Nanobody substitutions against a cyclophilin TM1367-like protein

Our target is a cyclophilin TM1367-like domain-containing protein from a candidate division WOR-3 bacterium. The site spans several strands and nearby loops, and it mixes aromatic side chains with charged ones.

Here is the target: MPHPNAVAPQPRVDIRTVFSTIQTQLSTIRFNVGGVEFVGTLNSSSLTEKLLSLLPYETVGETWGMEVYFPVDLHVDDPGLVNEVKVGDIAYWPDGPDICLFFGRTPKSTNDAPVVASPVTVIGTFQFVPEDFDRIERRRNGILVNVGPAQ

And here is the starting nanobody: QVQLQESGGGLVMTGGSLRLSCAVSGRTSGVFTVAWFRQAPGKEREFVSGMSLIFGSTYSADSVKDRFTISRDKTKNTVYLQMNSLKPEDTAVYYCAANRGRGLDGIEEPEDYKYWGQGTQVTVSS

Here is the predicted structure of the unmutated complex.
């Protein structure tokens, strides 16, 4: 998202709110994961803009504990990696590259919080109820995933 | 489409060493596990050694774990099998196989591997 020049100088009385709104303007994304629908809210960044430009697409995902991960044709140099994620996070995993959805603990977890396989970039959050993970249809060839705009 | 190409096989004396290479090319995104299998004449294909490319962890069959080491060179997309103290019973065609699964679960199971190389012959003579 290109930043505007400072053409309309609103008083600096709320510059943080303006920058925060620009930096945090959120987009929505839809995942159909094995027949279950999820709506996510993405952070505003060049990475998420590129992700949205790939939509819609269909792929096959897998689980790793209570993480669902699926390929994405998105290659970003220096995406801003972290080692900590929370339940309900959407992340970009450059080692795939994949999109990851964290529903709960993974095989590396020592408690109910997810632990990543390797560093990721958190790109947003999604809503789900606990029963949704068990409702995801898993087939022999993996999990059918459709990724699209929320509309 | 992933392509696997083995090399480095050949004839070697008992007690000798060989290093096999598995070059991984094509659409390599989503290749997370690489393993070596072998098949001797009249025998079923058996697991030798495997590696998670995500975690770097390795696992080798008991019959070879003290003598064979799997490793990789990230810069060349190549996985190696260093075979030391070779014995006549190591004679086989060695296959490289690859899979998208994380971790070591199912690493010994040939049916879990989607991509296979054509194999390279290793012959260990007395």
């Amino acid at each position: 998202m290109p930043h505007p020049n400072a053409v309309a100088p609103q008083p600096r009385v709320d510059i943080r709110t303006v920058f925060s709104t620009i930096q945090t303007q959120l987009s929505t994304i839809r995942f159909n994961v094995g027949g279950v629908e999820f709506v996510g809210t993405l952070n505003s960044s060049s990475l998420t803009e590129k992700l949205l430009s790939l939509l819609p697409y269909e792929t096959v995902g897998e689980t790793w504990g209570m993480e669902v991960y699926f390929p994405v044709d998105l290659h970003v140099d220096d995406p801003g990696l972290v080692n900590e994620v929370k339940v309900g996070d959407i992340a970009y995993w450059p080692d795939g590259p994949d999109i990851c959805l964290f529903f709960g603990r993974t095989p590396k977890s020592t408690n109910d919080a997810p632990v990543v396989a390797s560093p990721v970039t958190v790109i947003g959050t999604f809503q789900f109820v606990p029963e949704d993970f068990d409702r995801i249809e898993r087939r022999r060839n993996g999990i059918l995933v459709n990724v699209g705009p929320a509309q | 489409q992933v392509q696997l190409q083995e090399s480095g096989g050949g004839l070697v004396m008992t007690g000798g060493s060989l290093r096999l290479s598995c070059a991984v090319s094509g659409r390599t995104s989503g290749v997370f596990t690489v393993a070596w299998f072998r098949q001797a004449p009249g025998k079923e294909r058996e697991f030798v050694s495997g590696m998670s490319l995500i975690f770097g962890s390795t696992y080798s069959a008991d019959s070879v774990k003290d003598r064979f080491t799997i490793s990789r060179d990230k810069t060349k997309n190549t996985v190696y099998l260093q075979m030391n103290s070779l014995k006549p019973e190591d004679t086989a065609v060695y296959y490289c196989a690859a899979n998208r699964g994380r971790g070591l679960d199912g690493i010994e199971e040939p049916e879990d591997y989607k991509y296979w190389g054509q194999g390279t012959q290793v012959t260990v003579s007395s």

Residues are numbered sequentially along each chain, not by an antibody scheme. Every structure and outcome here is computed rather than measured, so take each effect on binding as a plausible prediction.

At the start, the binder's Phe32 in CDR1 rests against target Trp93 and Gly96. In CDR2, Ile54 also meets Trp93, while Phe55 lies against target Trp64, Lys108 and Ala117. In CDR3, Arg100 forms a salt bridge with target Asp98, and Arg102 forms one with target Glu67 while touching Trp64, Tyr69, Trp93 and Ala117. Each variant is built on the best design so far, which we call the template.

We begin with histidine in place of Phe32 and tryptophan in place of Ile54, and this variant scores below the template. Both original residues touch target Trp93, and with the replacements the binder cannot be placed reliably. We cannot tell which substitution is responsible.

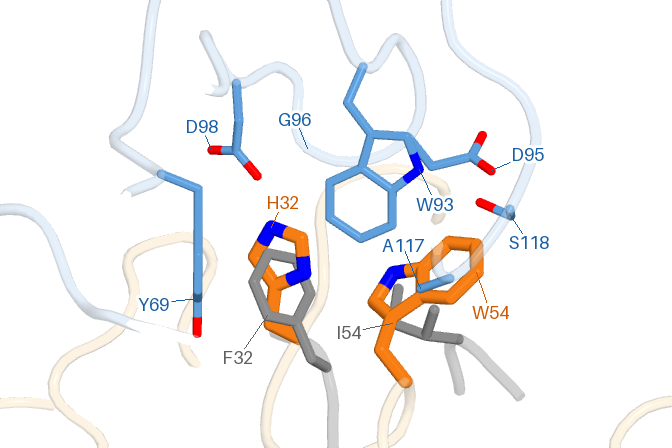
Binder positions 32 and 54 change to histidine and tryptophan near target Trp93 and Gly96, with old side chains gray, new ones orange and target residues blue. Here and below, any dashes link polar atoms that lie close in one sampled model; the text follows the consensus of the predictions, so the two can differ.

Methionine in place of Phe55, together with glutamate in place of Asp105, scores above the template. Met55 keeps target Trp64 and Lys108 and trades Ala117 for Pro107, while the binder's Phe32 gains target Asp95 and its Ile54 gains Trp64 and Ala117. Position 105, in CDR3, makes no lasting contact with either side chain. Neither substitution can take the credit alone, and both go forward.

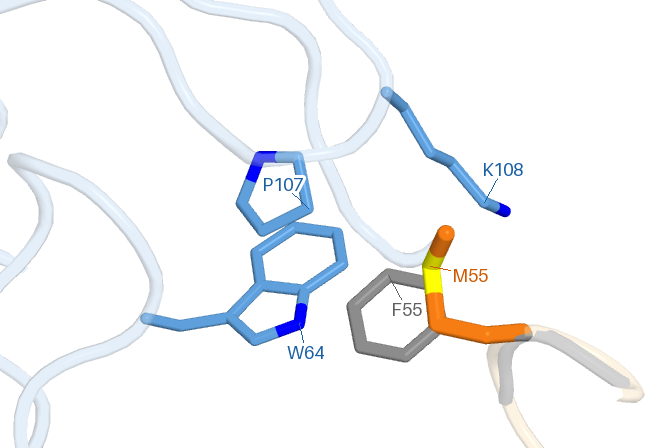
Methionine replaces binder Phe55 near target Trp64, Pro107 and Lys108, with the old binder laid onto the new pose.

With arginine in place of Gly101, the next variant scores far above the template. This CDR3 glycine only grazes target Glu62 and Tyr69, whereas arginine makes a salt bridge with Glu62 and a hydrogen bond to the backbone of target Arg140. The binder's Arg100 adds a backbone hydrogen bond to Tyr69, though the packing just gained by Phe32 and Ile54 disappears. A long, positive side chain probably helps by reaching an acid that glycine leaves unpaired. This becomes the template.

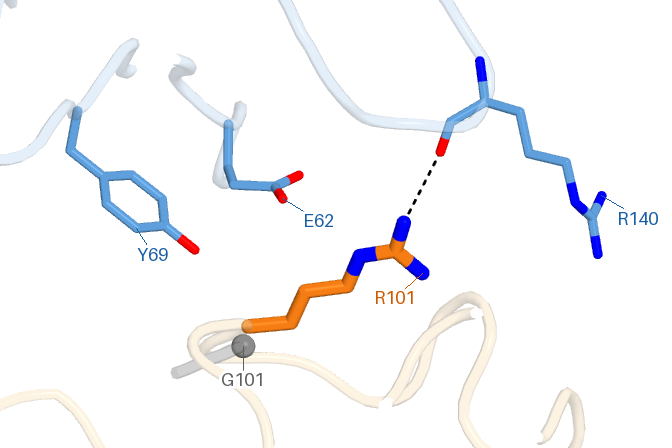
Arginine replaces binder Gly101 near target Glu62, Tyr69 and Arg140.

In CDR1, isoleucine in place of Phe32 scores below the template. It holds target Trp93 but loses Gly96. New contacts appear elsewhere, including hydrogen bonds to target His75 and Asp95, yet the binder's Arg100, Arg101 and Arg102 each give up hydrogen bonding. A flat ring may seat the loops better than a branched side chain does.

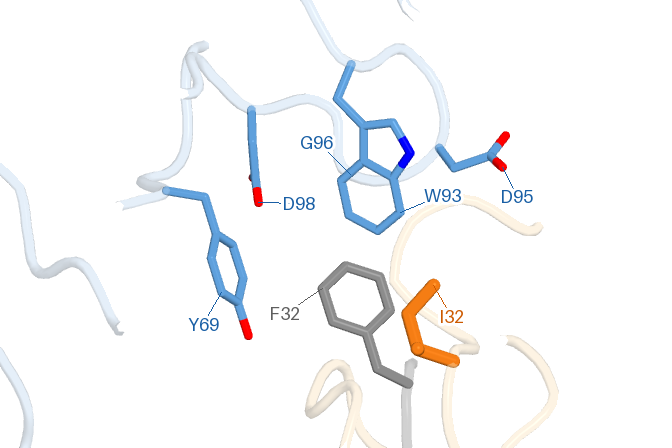
Isoleucine replaces binder Phe32 beside target Trp93 and Gly96.

Tyrosine in place of Met55 scores far below the template. Methionine touches target Trp64 and Lys108 at this point, but tyrosine keeps only Trp64, and the binder's Arg101 loses its bond to target Arg140. Perhaps the ring's polar hydroxyl is hard to accommodate here.

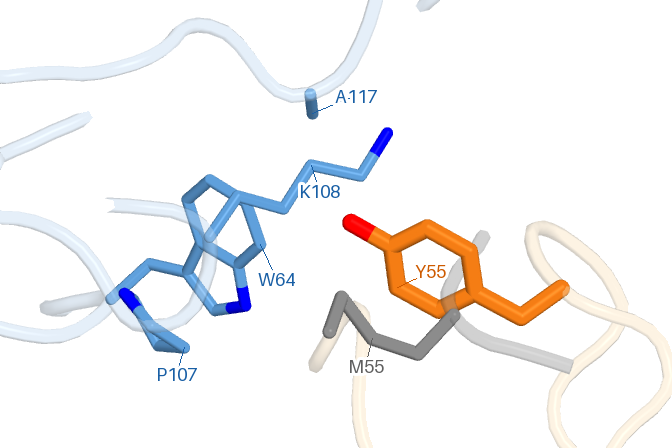
Tyrosine replaces binder Met55 near target Trp64 and Lys108.

Now take glutamate in place of Arg101, which scores far below the template. The links to target Glu62 and Arg140 vanish, leaving a faint touch on Tyr69. Reversing the charge puts one acid near another, so repulsion likely adds to the cost of the lost salt bridge.

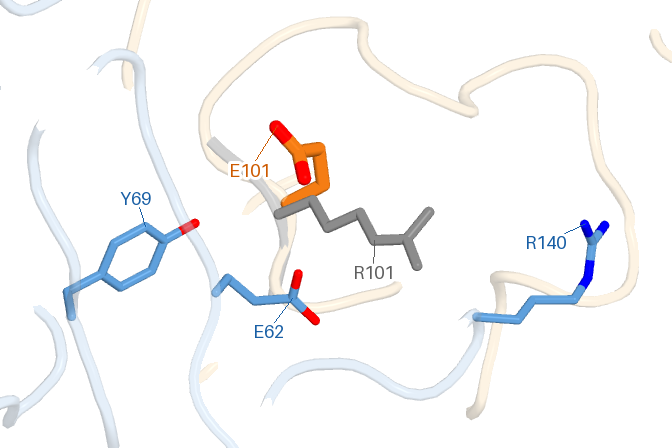
Glutamate replaces binder Arg101 near target Glu62 and Tyr69.

Next door, leucine in place of Arg100 scores far below the template. Arginine pairs with target Asp98, leans on Pro71 and bonds to Tyr69 through its backbone. With leucine, no dependable complex emerges, which suggests that a hydrophobic side chain cannot stand in for the charge pair.

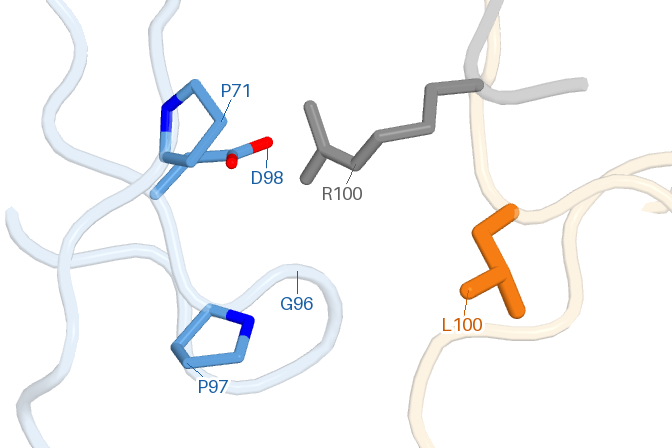
Leucine replaces binder Arg100 near target Pro71 and Asp98.

The variant with tyrosine in place of Arg102 scores far below the template, and its placement on the target is uncertain. Arginine seems well suited to this spot, since its flat, positive tip can lie among the target's Trp64, Tyr69 and Trp93 while pairing with Glu67. Tyrosine offers a flat surface without the charge.

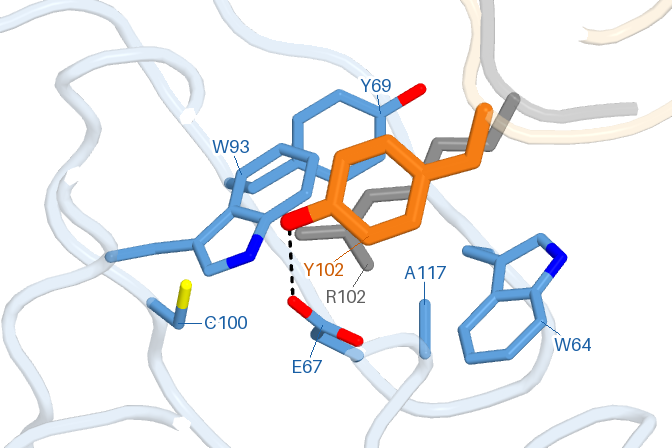
Tyrosine replaces binder Arg102 among target Trp64, Glu67, Tyr69 and Trp93.

Combining glutamate in place of Met55 with glutamine in place of Arg102 gives a variant that scores far below the template. Gln102 still touches the target's aromatic rings but loses Ala117 and the Glu67 salt bridge. Glu55 keeps only target Trp64, making no salt bridge with Lys108 despite the opposite charge. The binder's Arg100 and Arg101 also lose hydrogen bonds, and either substitution could be to blame.

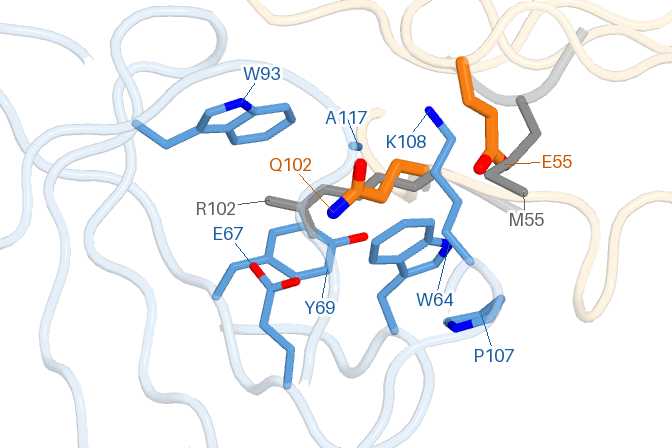
Glutamate and glutamine replace binder Met55 and Arg102 near target Trp64, Glu67 and Lys108.

Proline in place of Arg102 scores below the template. Of arginine's target partners, only Trp64 remains, and proline has neither a charge nor a backbone amide hydrogen to offer. The binder's Ile54 and Met55 pick up target Ala117, and its Glu105 hydrogen bonds to Trp64, which may cushion the loss.

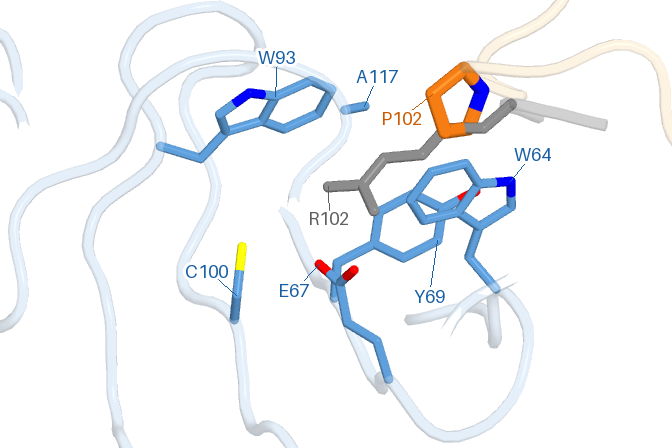
Proline replaces binder Arg102 near target Trp64, Glu67 and Tyr69.

Back in CDR2, phenylalanine in place of Met55 scores above the template. The restored ring keeps target Trp64 and Lys108 and adds Ala117, apparently filling this patch more fully. Target Arg140 meanwhile loses its hydrogen bond from the binder's Arg101 and gains a salt bridge with the binder's Asp112. So methionine may not have driven the earlier paired gain, although that comparison came before Arg101. The template now carries Phe55, Arg101 and Glu105.

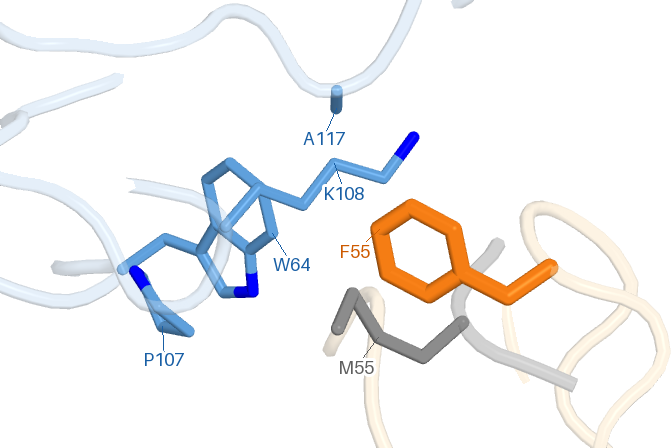
Phenylalanine replaces binder Met55 beside target Trp64, Lys108 and Ala117.

With asparagine in place of Arg101, the variant scores below the template. The salt bridge gives way to glancing contact with target Glu62 and Tyr69, much as with glycine. A short, neutral side chain apparently does little for this acid, even when it is polar.

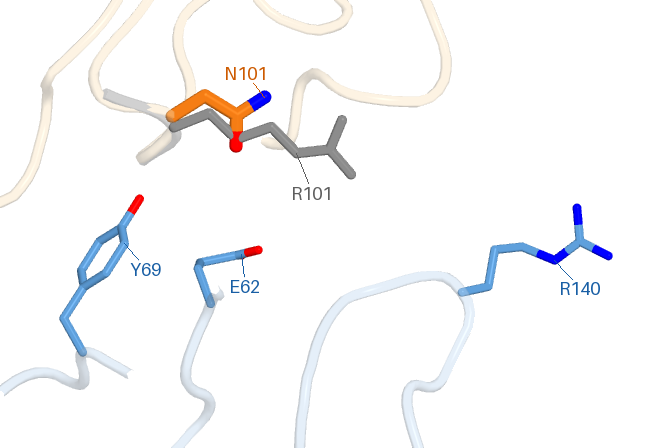
Asparagine replaces binder Arg101 near target Glu62 and Tyr69.

Proline in place of Phe55 scores below the template. The packing against target Trp64, Lys108 and Ala117 goes, and proline finds no stable partner. Its compact ring probably cannot reach across the patch.

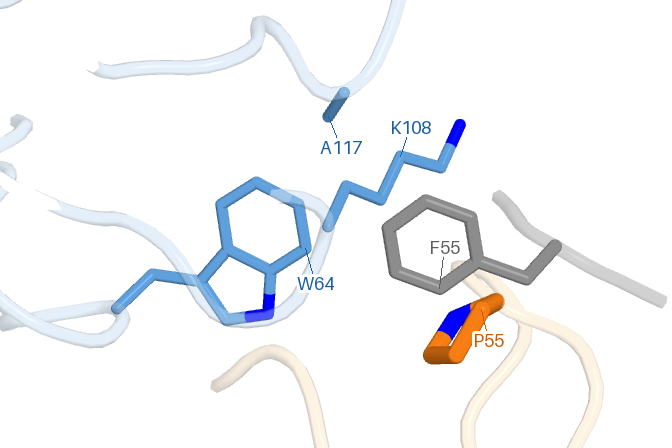
Proline replaces binder Phe55 near target Trp64, Lys108 and Ala117.

In CDR3, asparagine in place of Arg102 scores far below the template. There is no trustworthy arrangement to inspect, but asparagine presumably lacks both the length to span the target's aromatic rings and the charge to pair with Glu67.

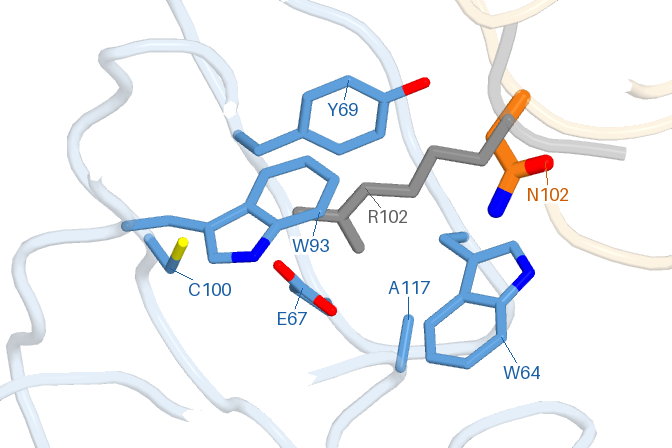
Asparagine replaces binder Arg102 near target Trp64, Glu67 and Trp93.

Glycine in place of Arg102 also scores far below the template, again without a convincing model of the complex. Removing the side chain takes away what meets target Glu67 and the surrounding rings, and it may loosen the loop as well.

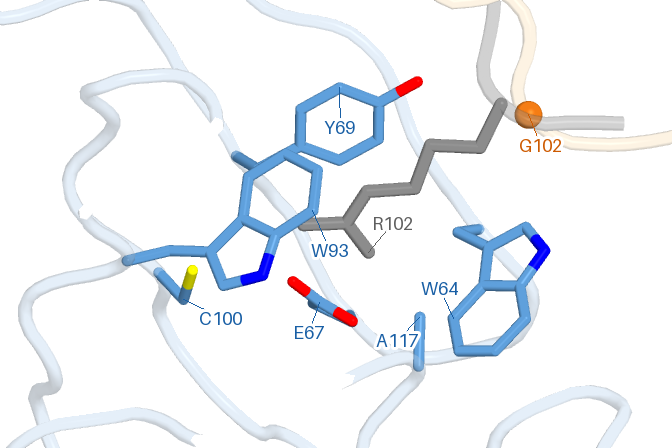
Glycine replaces binder Arg102 near target Glu67, Tyr69 and Trp93.

Leucine in place of Gly30, paired with tyrosine in place of Arg102, scores far below the template. In CDR1, glycine's light touch on target Gly96 is lost, and leucine makes no consistent contact. Tyr102 this time keeps arginine's packing partners and its backbone bond to target Tyr69, but meets Glu67 with a hydrogen bond instead of a salt bridge. That points to the missing charge, though Leu30 may contribute.

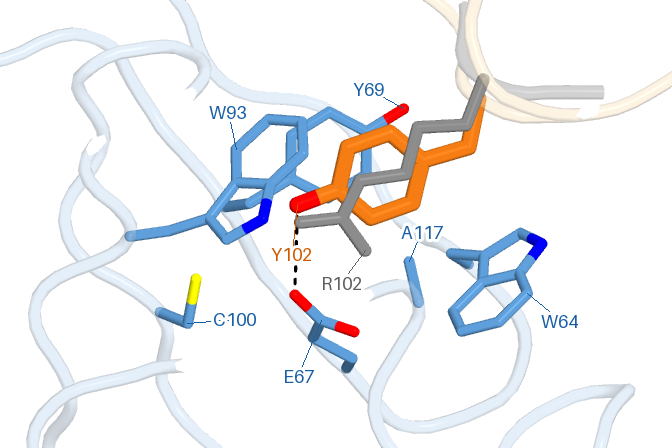
Tyrosine replaces binder Arg102 beside target Trp64, Glu67, Tyr69 and Ala117.

A variant with arginine in place of Phe32 and phenylalanine in place of Arg101 scores below the template. Phe32 by now touches target Tyr69, Trp93 and Gly96, and arginine keeps only Tyr69 while adding a salt bridge to Asp98. Phe101 merely rests against target Glu62. The binder's Arg100 picks up that acid but loses target Pro71 and its backbone bond to Tyr69. The new salt bridges seem not to repay what is lost.

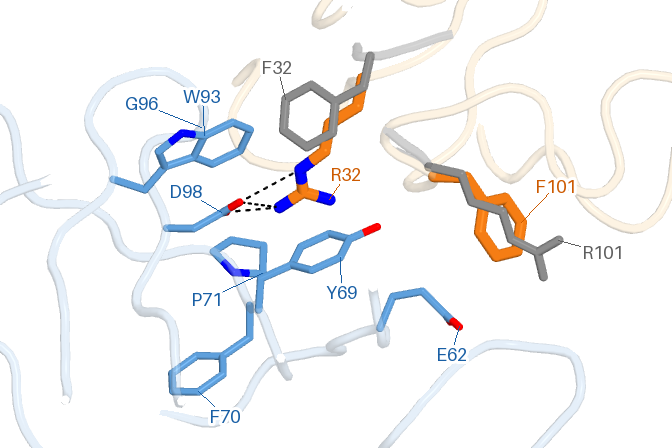
Arginine and phenylalanine replace binder Phe32 and Arg101 near target Glu62, Tyr69, Trp93 and Asp98.

Tyrosine in place of Phe32, with leucine in place of Arg102, scores below the template. Tyr32 preserves the ring's contacts and adds a hydrogen bond to target Asp98. Leu102 keeps the aromatic packing and the backbone bond but loses target Glu67 and Ala117. That loss is the likelier cause, but Tyr32 is never tested alone.

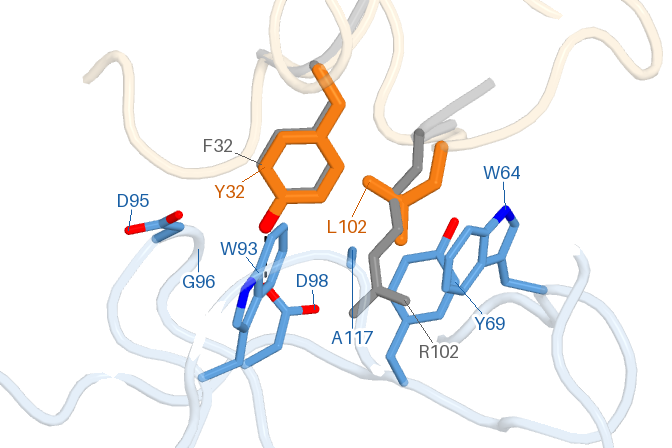
Tyrosine and leucine replace binder Phe32 and Arg102 near target Tyr69, Trp93 and Asp98.

The best design overall is the template with Phe55 restored. It differs from the start by arginine in place of Gly101 and glutamate in place of Asp105, scores far above it, and has a confidently predicted interface.

Here is its sequence: QVQLQESGGGLVMTGGSLRLSCAVSGRTSGVFTVAWFRQAPGKEREFVSGMSLIFGSTYSADSVKDRFTISRDKTKNTVYLQMNSLKPEDTAVYYCAANRRRGLEGIEEPEDYKYWGQGTQVTVSS

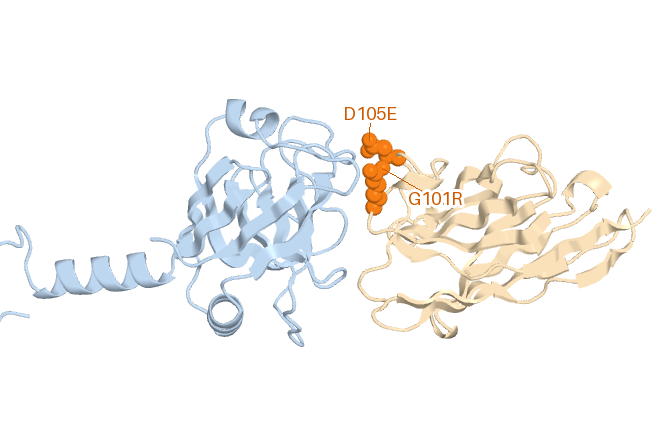
The whole final complex shows the target in pale blue, the binder in pale orange and the side chains that differ from the start as orange spheres.

So what does this target want? The predictions favor a run of arginines in CDR3, each paired with a target acid: Arg100 with Asp98, Arg101 with Glu62, and Arg102 with Glu67 amid the aromatic rings. Around them, they favor phenylalanine at binder position 32, against target Tyr69, Trp93 and Gly96, and at position 55, against target Trp64, Lys108 and Ala117. The binder's Ile54 touches target Trp93, and its Glu111 and Asp112 meet target Arg140, but their individual worth is untested, as is that of Glu105.

The predictions argue against giving up any of those arginines, even for a residue that packs similarly, and against an acid facing Glu62. They also disfavor isoleucine at binder position 32, and tyrosine or proline at position 55, where a plain nonpolar ring fares best.